# Fitting a minibinder to an ABM domain-containing protein

The binder covers a β-strand and a neighboring helix on its target, an ABM domain-containing protein from Cladophialophora. Nothing here has been made or measured: structures and binding effects alike are computed.

Target sequence: MSKALQIPHEGITFHVTYKIDPSNVDKFIEALRPAWEATCNMPECIYFDVFHFSSEPGTFRITEVWNRDMEWIEENHVAKDHYQRYRNAIGSIVLKREFEILDRLQKWSIVKKGYLEGSVKTKDEL

Starting binder: SLSSARILSVREDIPPAGSDARRHRVRATVRDEDGEIELDGMVPRVPMPHYADLVAALLAQRRRRR

In silico complex, binder last:
């Protein structure tokens, strides 16, 4: 393994990007909520975040880091009812889906205190 | 081999629910012992298919074209 690219062989990091017609954004978010709640209860998912593209209304990106490989995730997460319900709920509103595996360059990662406590508030919350 | 290939990316263009389209376009990049392979094809439409099934379908189409 190159010292410049210290790529872990355990675990997996990926993006999933969904393009949704803007009229269906609420439906997408409500479908995502129970899948997100179930994922929050899984210690094997060590990072999960949801982004919306400011320049592309209705486009969302979910970034996930797992300390298990894809085969484990398929059997213990994707195959389960909480994920199957999510898939069924969004199957009629997703116009594009993009899955990308990424290599974490761990020594460049930083998470500041307060990130999970909502240190950045929306305009309505300020 | 197919069993050792790793999926690097999958992109899908999915017809709207009311569409008569019976296939959707799938593009994928996979890596095996020999390098990266880019795949692009039309795959039978199913809701939110598993990525591995999409890649398997594209690889099968590629073999038939030879």
């Amino acid at each position: 393994m190159s010292k410049a690219l210290q790529i872990p062989h355990e675990g997996i990091t990926f993006h999933v990007t969904y393009k949704i017609d803007p009229s269906n954004v609420d439906k997408f978010i409500e479908a995502l909520r129970p899948a997100w709640e179930a994922t929050c209860n899984m210690p094997e998912c060590i990072y999960f975040d949801v982004f919306h593209f400011s320049s592309e209304p209705g486009t969302f990106r979910i970034t996930e880091v797992w300390n298990r490989d894809m085969e484990w995730i398929e059997e213990n997460h994707v195959a389960k009812d909480h994920y199957q319900r999510y898939r069924n709920a969004i199957g009629s509103i997703v116009l594009k889906r993009e899955f990308e595996i990424l290599d974490r360059l761990q020594k460049w990662s930083i998470v500041k205190k307060g990130y999970l406590e909502g240190s950045v508030k929306t305009k309505d919350e300020l | 081999s197919l069993s050792s290939a790793r999926i690097l990316s999958v992109r899908e263009d999915i017809p709207p629910a009311g569409s008569d389209a019976r296939r959707h376009r799938v593009r994928a990049t996979v890596r095996d012992e020999d390098g990266e392979i880019e795949l692009d094809g039309m795959v039978p439409r199913v809701p939110m298919p598993h990525y591995a099934d999409l890649v398997a379908a594209l690889l099968a189409q590629r073999r038939r074209r030879r």

The 66-residue binder pairs its first strand with the target's strand from Leu95 to Ile101, while a binder loop reaches the target's helix near Arg87. Each variant is built on, and compared with, the best design so far, called the incumbent.

## 1. Glu12Gln + Arg22Thr

Binder Glu12 forms a salt bridge and a backbone hydrogen bond with target Arg97; binder Arg22 has no steady target contact. Following these mutations, the complex is predicted to be more stable, and both are kept.

Gln12 retains the backbone bond and replaces the salt bridge with a hydrogen bond, while Thr22 stays clear of the target. A neutral amide evidently suffices beside the arginine, though neither mutation can claim the gain alone.

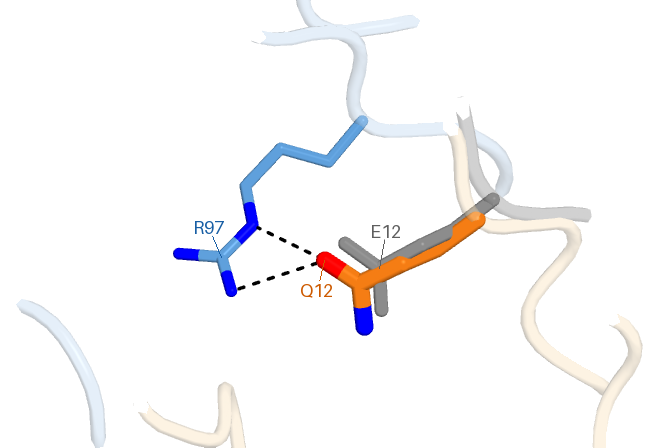
Glu12Gln beside target Arg97, with the old side chain gray, the new one orange and target residues blue. Throughout, dashed lines are the polar contacts of just the one model drawn; the discussion ignores those that don't recur across predictions.

## 2. Ala17Gln + Met48Phe

Binder Ala17 touches target Ser92. Binder Met48 lies against target Arg87, Ile90, Gly91, Val94 and Arg97, and its backbone hydrogen-bonds to Arg87. The predicted binding outcome is a loss.

Gln17 adds a hydrogen bond to Ser92, but Phe48 loses the backbone bond and shifts to target Gln84, Arg87 and Asn88. The rigid ring may fit poorly where flexible methionine sits.

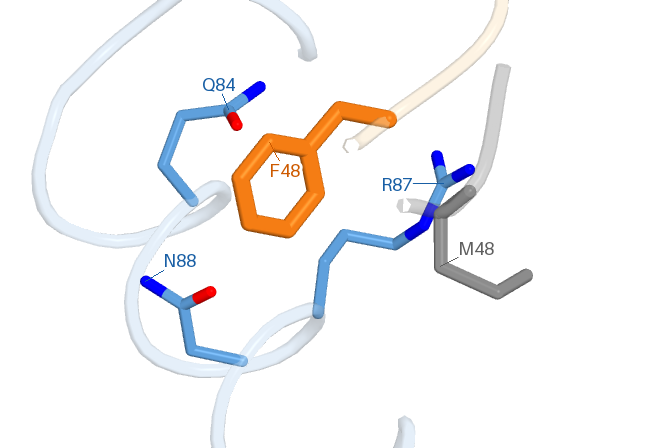
Met48Phe near target Gln84, Arg87 and Asn88, with the old binder laid onto the new pose.

## 3. Pro16Lys + Pro49Ala

Binder Pro16 rests on target Leu95, and the backbone of binder Pro49 hydrogen-bonds to target Arg97. Put simply, the pair should make this binder stick far less tightly.

No reliable bound arrangement emerges. Prolines restrict the backbone, so either mutation could loosen a loop.

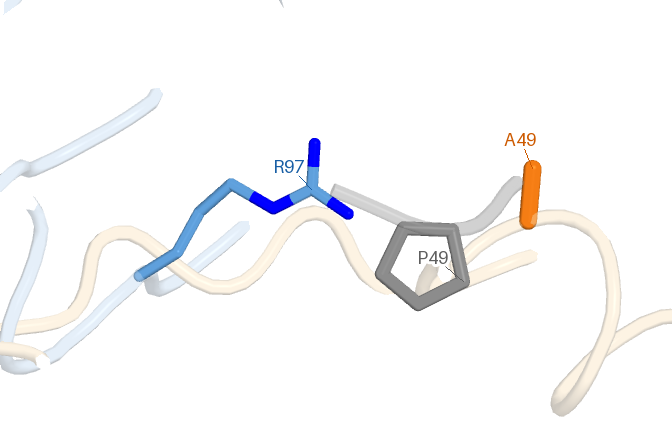
Pro49Ala beside target Arg97, with the variant laid onto the earlier design's pose.

## 4. Gln12Trp

Binder Gln12 lies against target Arg97 and hydrogen-bonds to it through both backbone and side chain. Introducing tryptophan should make binding much weaker.

The binder finds no convincing placement. The bulky indole probably cannot stand in for the slender amide.

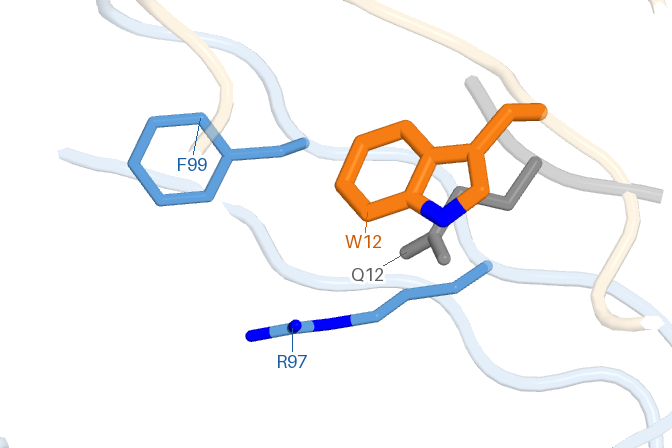
Gln12Trp with target Arg97 and Phe99.

## 5. Tyr51Phe

Tyr51, in the binder's first helix, nestles against target Arg97 and Phe99. Phenylalanine, when placed in the incumbent, shifts predicted binding very unfavorably.

The ring keeps both partners. Binder Pro16 and His50 lose their packing on target Leu95 and Arg87, respectively, while binder Arg6 gains a salt bridge to target Asp103. The hydroxyl seems important, but the contacts do not show why.

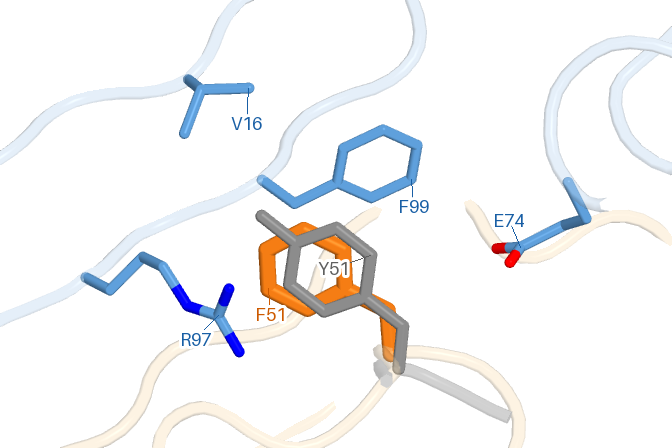
Tyr51Phe among target Val16, Glu74, Arg97 and Phe99.

## 6. Met48Thr + Tyr51Gln

Binder Met48 and Tyr51 both touch target Arg97, and respectively reach the target's helix and Phe99. Following these mutations, the modelled complex is less stable.

Thr48 hydrogen-bonds to target Gln84, and Gln51 still touches Phe99, but both leave Arg97. Binder Gln12 loses its side-chain bond to that arginine too. The smaller, polar replacements probably cover this surface less well.

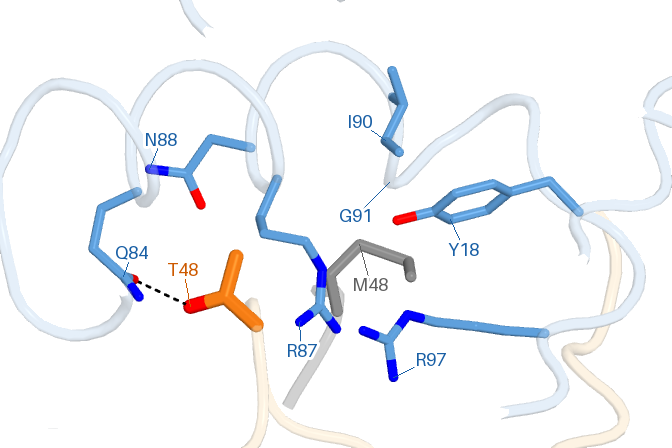
Met48Thr with target Tyr18, Gln84, Arg87, Asn88, Ile90, Gly91 and Arg97.

## 7. Ile14Leu

Binder Ile14 contacts target Val94 and Leu95, pairing its backbone with the latter. Against the incumbent, the computed result is a loss.

Leu14 preserves these contacts, but binder Pro16 leaves Leu95, even as binder Val10 gains contact with target Phe99. Isoleucine branches at its β-carbon, which favors strands and may steady this end of the pairing.

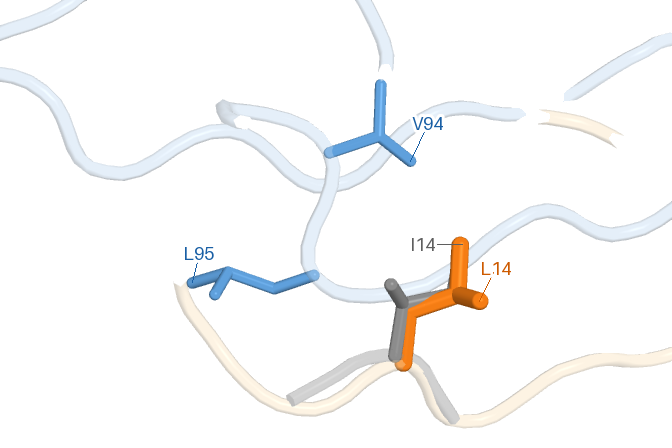
Ile14Leu beside target Val94 and Leu95.

## 8. Asp13Ala

Binder Asp13 only grazes target Leu95 and Lys96. With alanine here, the binder is expected to stick far less tightly.

Ala13 is equally peripheral, yet binder Pro16 and His50 lose packing contacts. The aspartate's negative charge may attract Lys96 even without close contact.

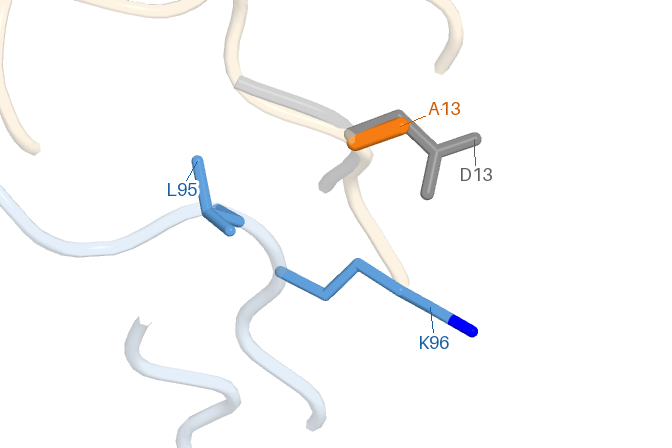
Asp13Ala near target Leu95 and Lys96.

## 9. Asp13Thr

The same binder aspartate, at the fringe of target Leu95 and Lys96, becomes threonine. This should make binding weaker.

The contacts are essentially unchanged. Threonine suits strands better than alanine does, perhaps explaining the smaller penalty, but it too lacks the charge.

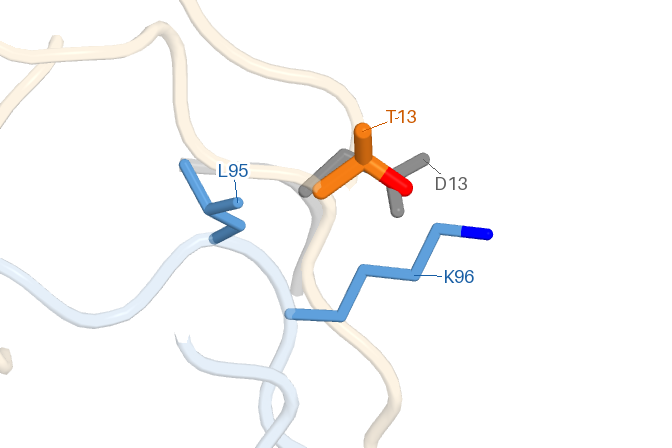
Asp13Thr near target Leu95 and Lys96.

## 10. Arg11Lys

Binder Arg11 leans on target Glu98 and forms a salt bridge with target Glu100. Lysine in its place shifts predicted binding favorably and is carried forward.

Lys11 keeps both interactions and also packs against Glu100, although binder Ala17 loses touch with target Ser92. The slimmer cation may fit these two acids better.

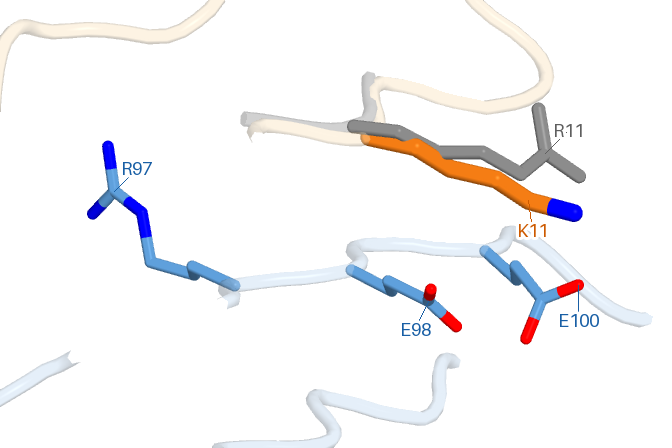
Arg11Lys with target Arg97, Glu98 and Glu100.

## 11. Ile7Val + Ile14Met

Binder Ile7 touches target Phe99, and binder Ile14 covers target Val94 and Leu95. Following these mutations, the complex is predicted to be far less stable.

The shorter Val7 no longer reaches Phe99, while Met14 retains its partners. Binder Lys11 loses its salt bridge to target Glu100, and binder Arg6 gains one to target Asp103. Lost packing and lost β-branching could both contribute.

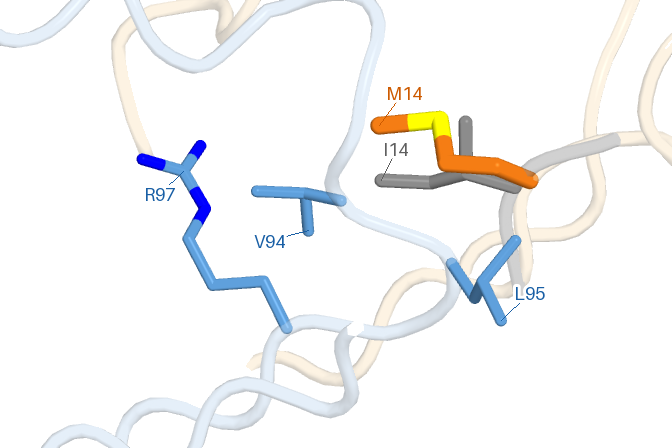
Ile14Met with target Val94, Leu95 and Arg97.

## 12. Pro49Ala

Binder Pro49, whose backbone bonds to target Arg97, now changes alone. The predicted outcome is a gain, and this variant becomes the incumbent.

Ala49 keeps the bond. Binder Asp13 gains a salt bridge to target Lys96, binder Ala17 regains target Ser92, and binder Pro47 takes over from Met48 against target Gly91. A freer loop may let the interface settle. Pro16Lys thus looks the likelier culprit in variant 3, although the background differs.

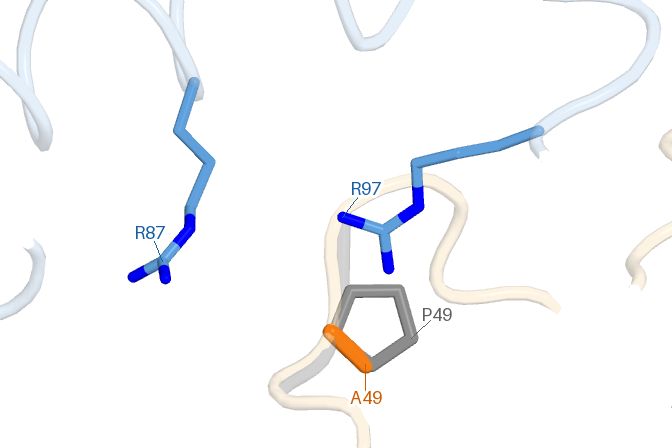
Pro49Ala with target Arg87 and Arg97.

## 13. Gln12Leu

Leucine replaces binder Gln12, the hydrogen-bonding partner of target Arg97. Put simply, the binder should stick far less tightly.

It adopts a different pose, with the Leu12 backbone bonded to target Phe99. Losing the amide, which leucine cannot mimic, may let the strands slip out of register.

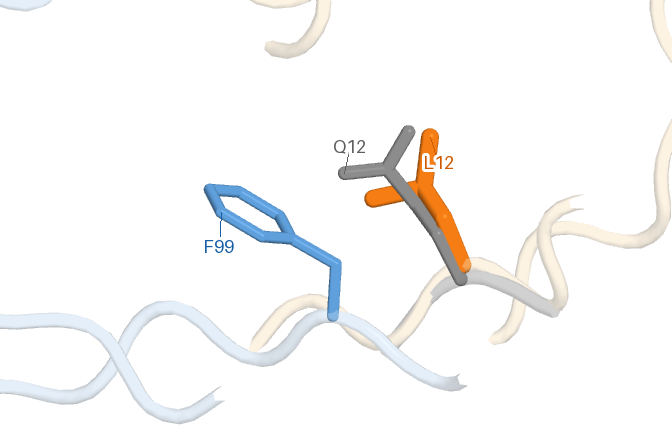
Gln12Leu beside target Phe99, with the old binder laid onto the new pose.

## 14. Gln12Val

Binder Gln12, facing target Arg97, next becomes valine. This mutation should make binding much weaker.

No dependable pose is found. Valine favors strands, but that apparently cannot compensate for a missing polar tip.

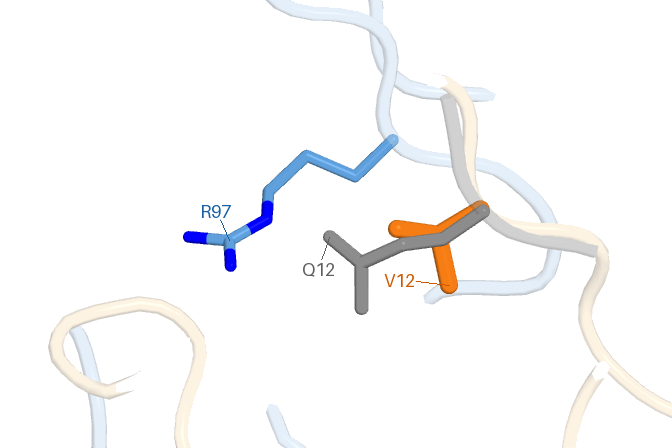
Gln12Val beside target Arg97, with the variant laid onto the earlier design's pose.

## 15. Leu8Val

Binder Leu8 pairs with target Ile101 through its backbone. Valine, when placed in the incumbent, leaves predicted binding about where it was, and leucine stays.

The hydrogen bond persists. Since the contact uses only backbone atoms, the side chain probably matters little.

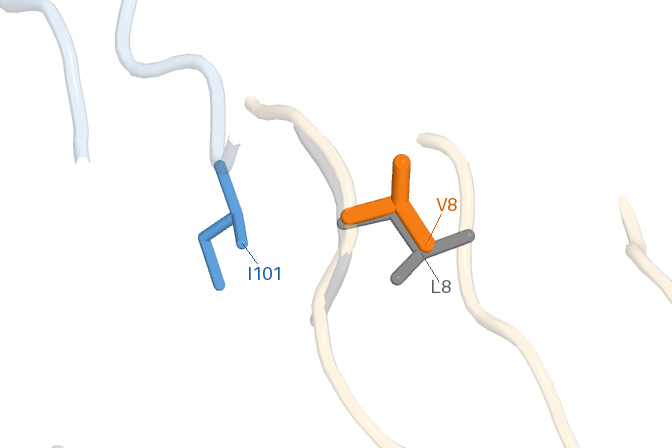
Leu8Val beside target Ile101.

## 16. Met48Phe

Binder Met48 now lies among target Tyr18, Arg87, Ile90 and Arg97, its backbone bonded to Arg87. With phenylalanine here, the modelled complex is far less stable.

Phe48 adds contacts with target Gly91 and Val94 but loses the backbone bond. The salt bridge from binder Asp13 to target Lys96 also disappears. The ring may displace the loop, so touching more residues need not mean fitting better.

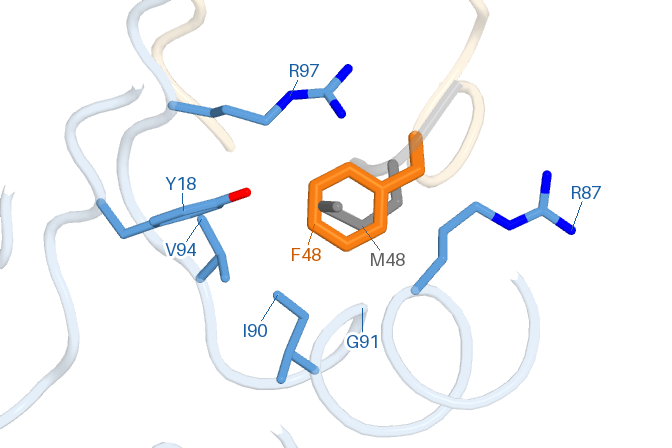
Met48Phe among target Tyr18, Arg87, Ile90, Gly91, Val94 and Arg97.

## 17. Gln12Met

Methionine, similar in reach, replaces binder Gln12 against target Arg97. The computed outcome is a large loss.

The pose changes, and Met12 pairs with and rests on target Phe99. Length alone appears insufficient, which again points to the polar tip.

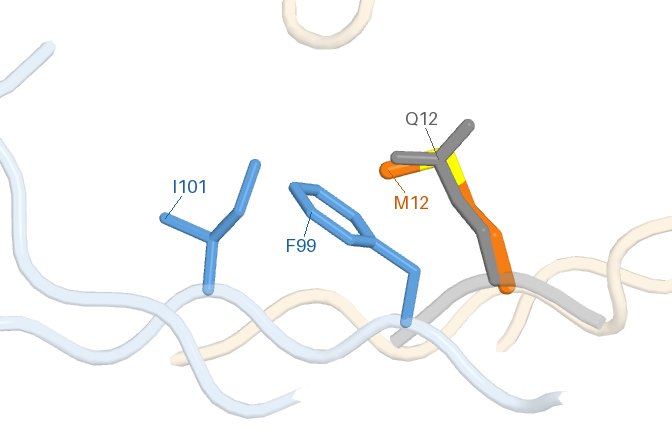
Gln12Met near target Phe99 and Ile101, with the old binder laid onto the new pose.

## 18. Met48Thr

Binder Met48, spanning target Tyr18, Arg87, Ile90 and Arg97, becomes threonine. The binder is expected to stick far less tightly.

Thr48 merely brushes the target's helix. Binder Gln12 loses its side-chain bond to Arg97, and binder Asp13 its salt bridge. Threonine is probably too short to anchor the loop.

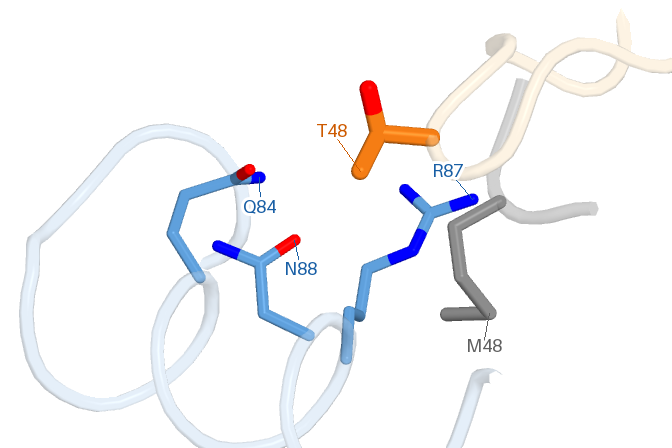
Met48Thr near target Gln84, Arg87 and Asn88, with the old binder laid onto the new pose.

## What this target wants from a binder

The best design is variant 12, carrying Arg11Lys + Glu12Gln + Arg22Thr + Pro49Ala. Its interface is modelled with confidence, and it is predicted to bind far better than the starting binder.

Final binder: SLSSARILSVKQDIPPAGSDATRHRVRATVRDEDGEIELDGMVPRVPMAHYADLVAALLAQRRRRR

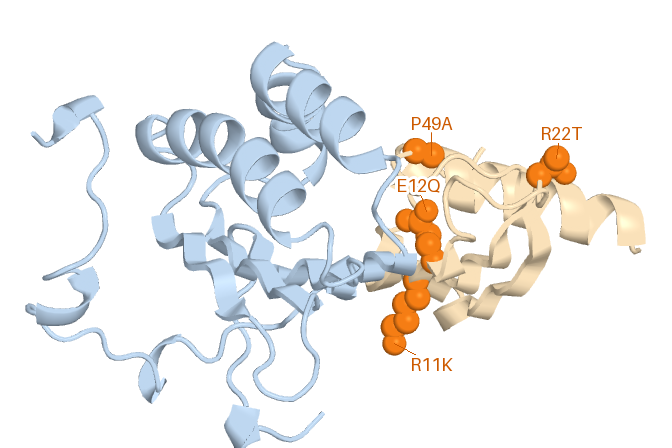
The final complex, with the target pale blue, the binder pale orange and the side chains that differ from the start as orange spheres.

The predictions favor a binder strand whose positions 8, 10, 12 and 14 pair with the target's backbone. Along it, they favor lysine at 11 for target Glu100, glutamine at 12 for target Arg97, aspartate at 13 for target Lys96, and isoleucine at 14 for target Val94 and Leu95. Binder position 8 accepts leucine or valine.

Beyond the strand, they favor a long, flexible methionine at binder position 48, alanine over proline at 49, and tyrosine at 51 against target Arg97 and Phe99. Binder Ile7 and Pro16 seem worth keeping, though neither is mutated alone.

They disfavor hydrophobic side chains at binder position 12, removing the charge at 13, a ring or a short polar residue at 48, and removing the hydroxyl at 51. Target Arg97 is the hub, and the predictions favor designs in which the binder's strand, loop and helix all stay in contact with it.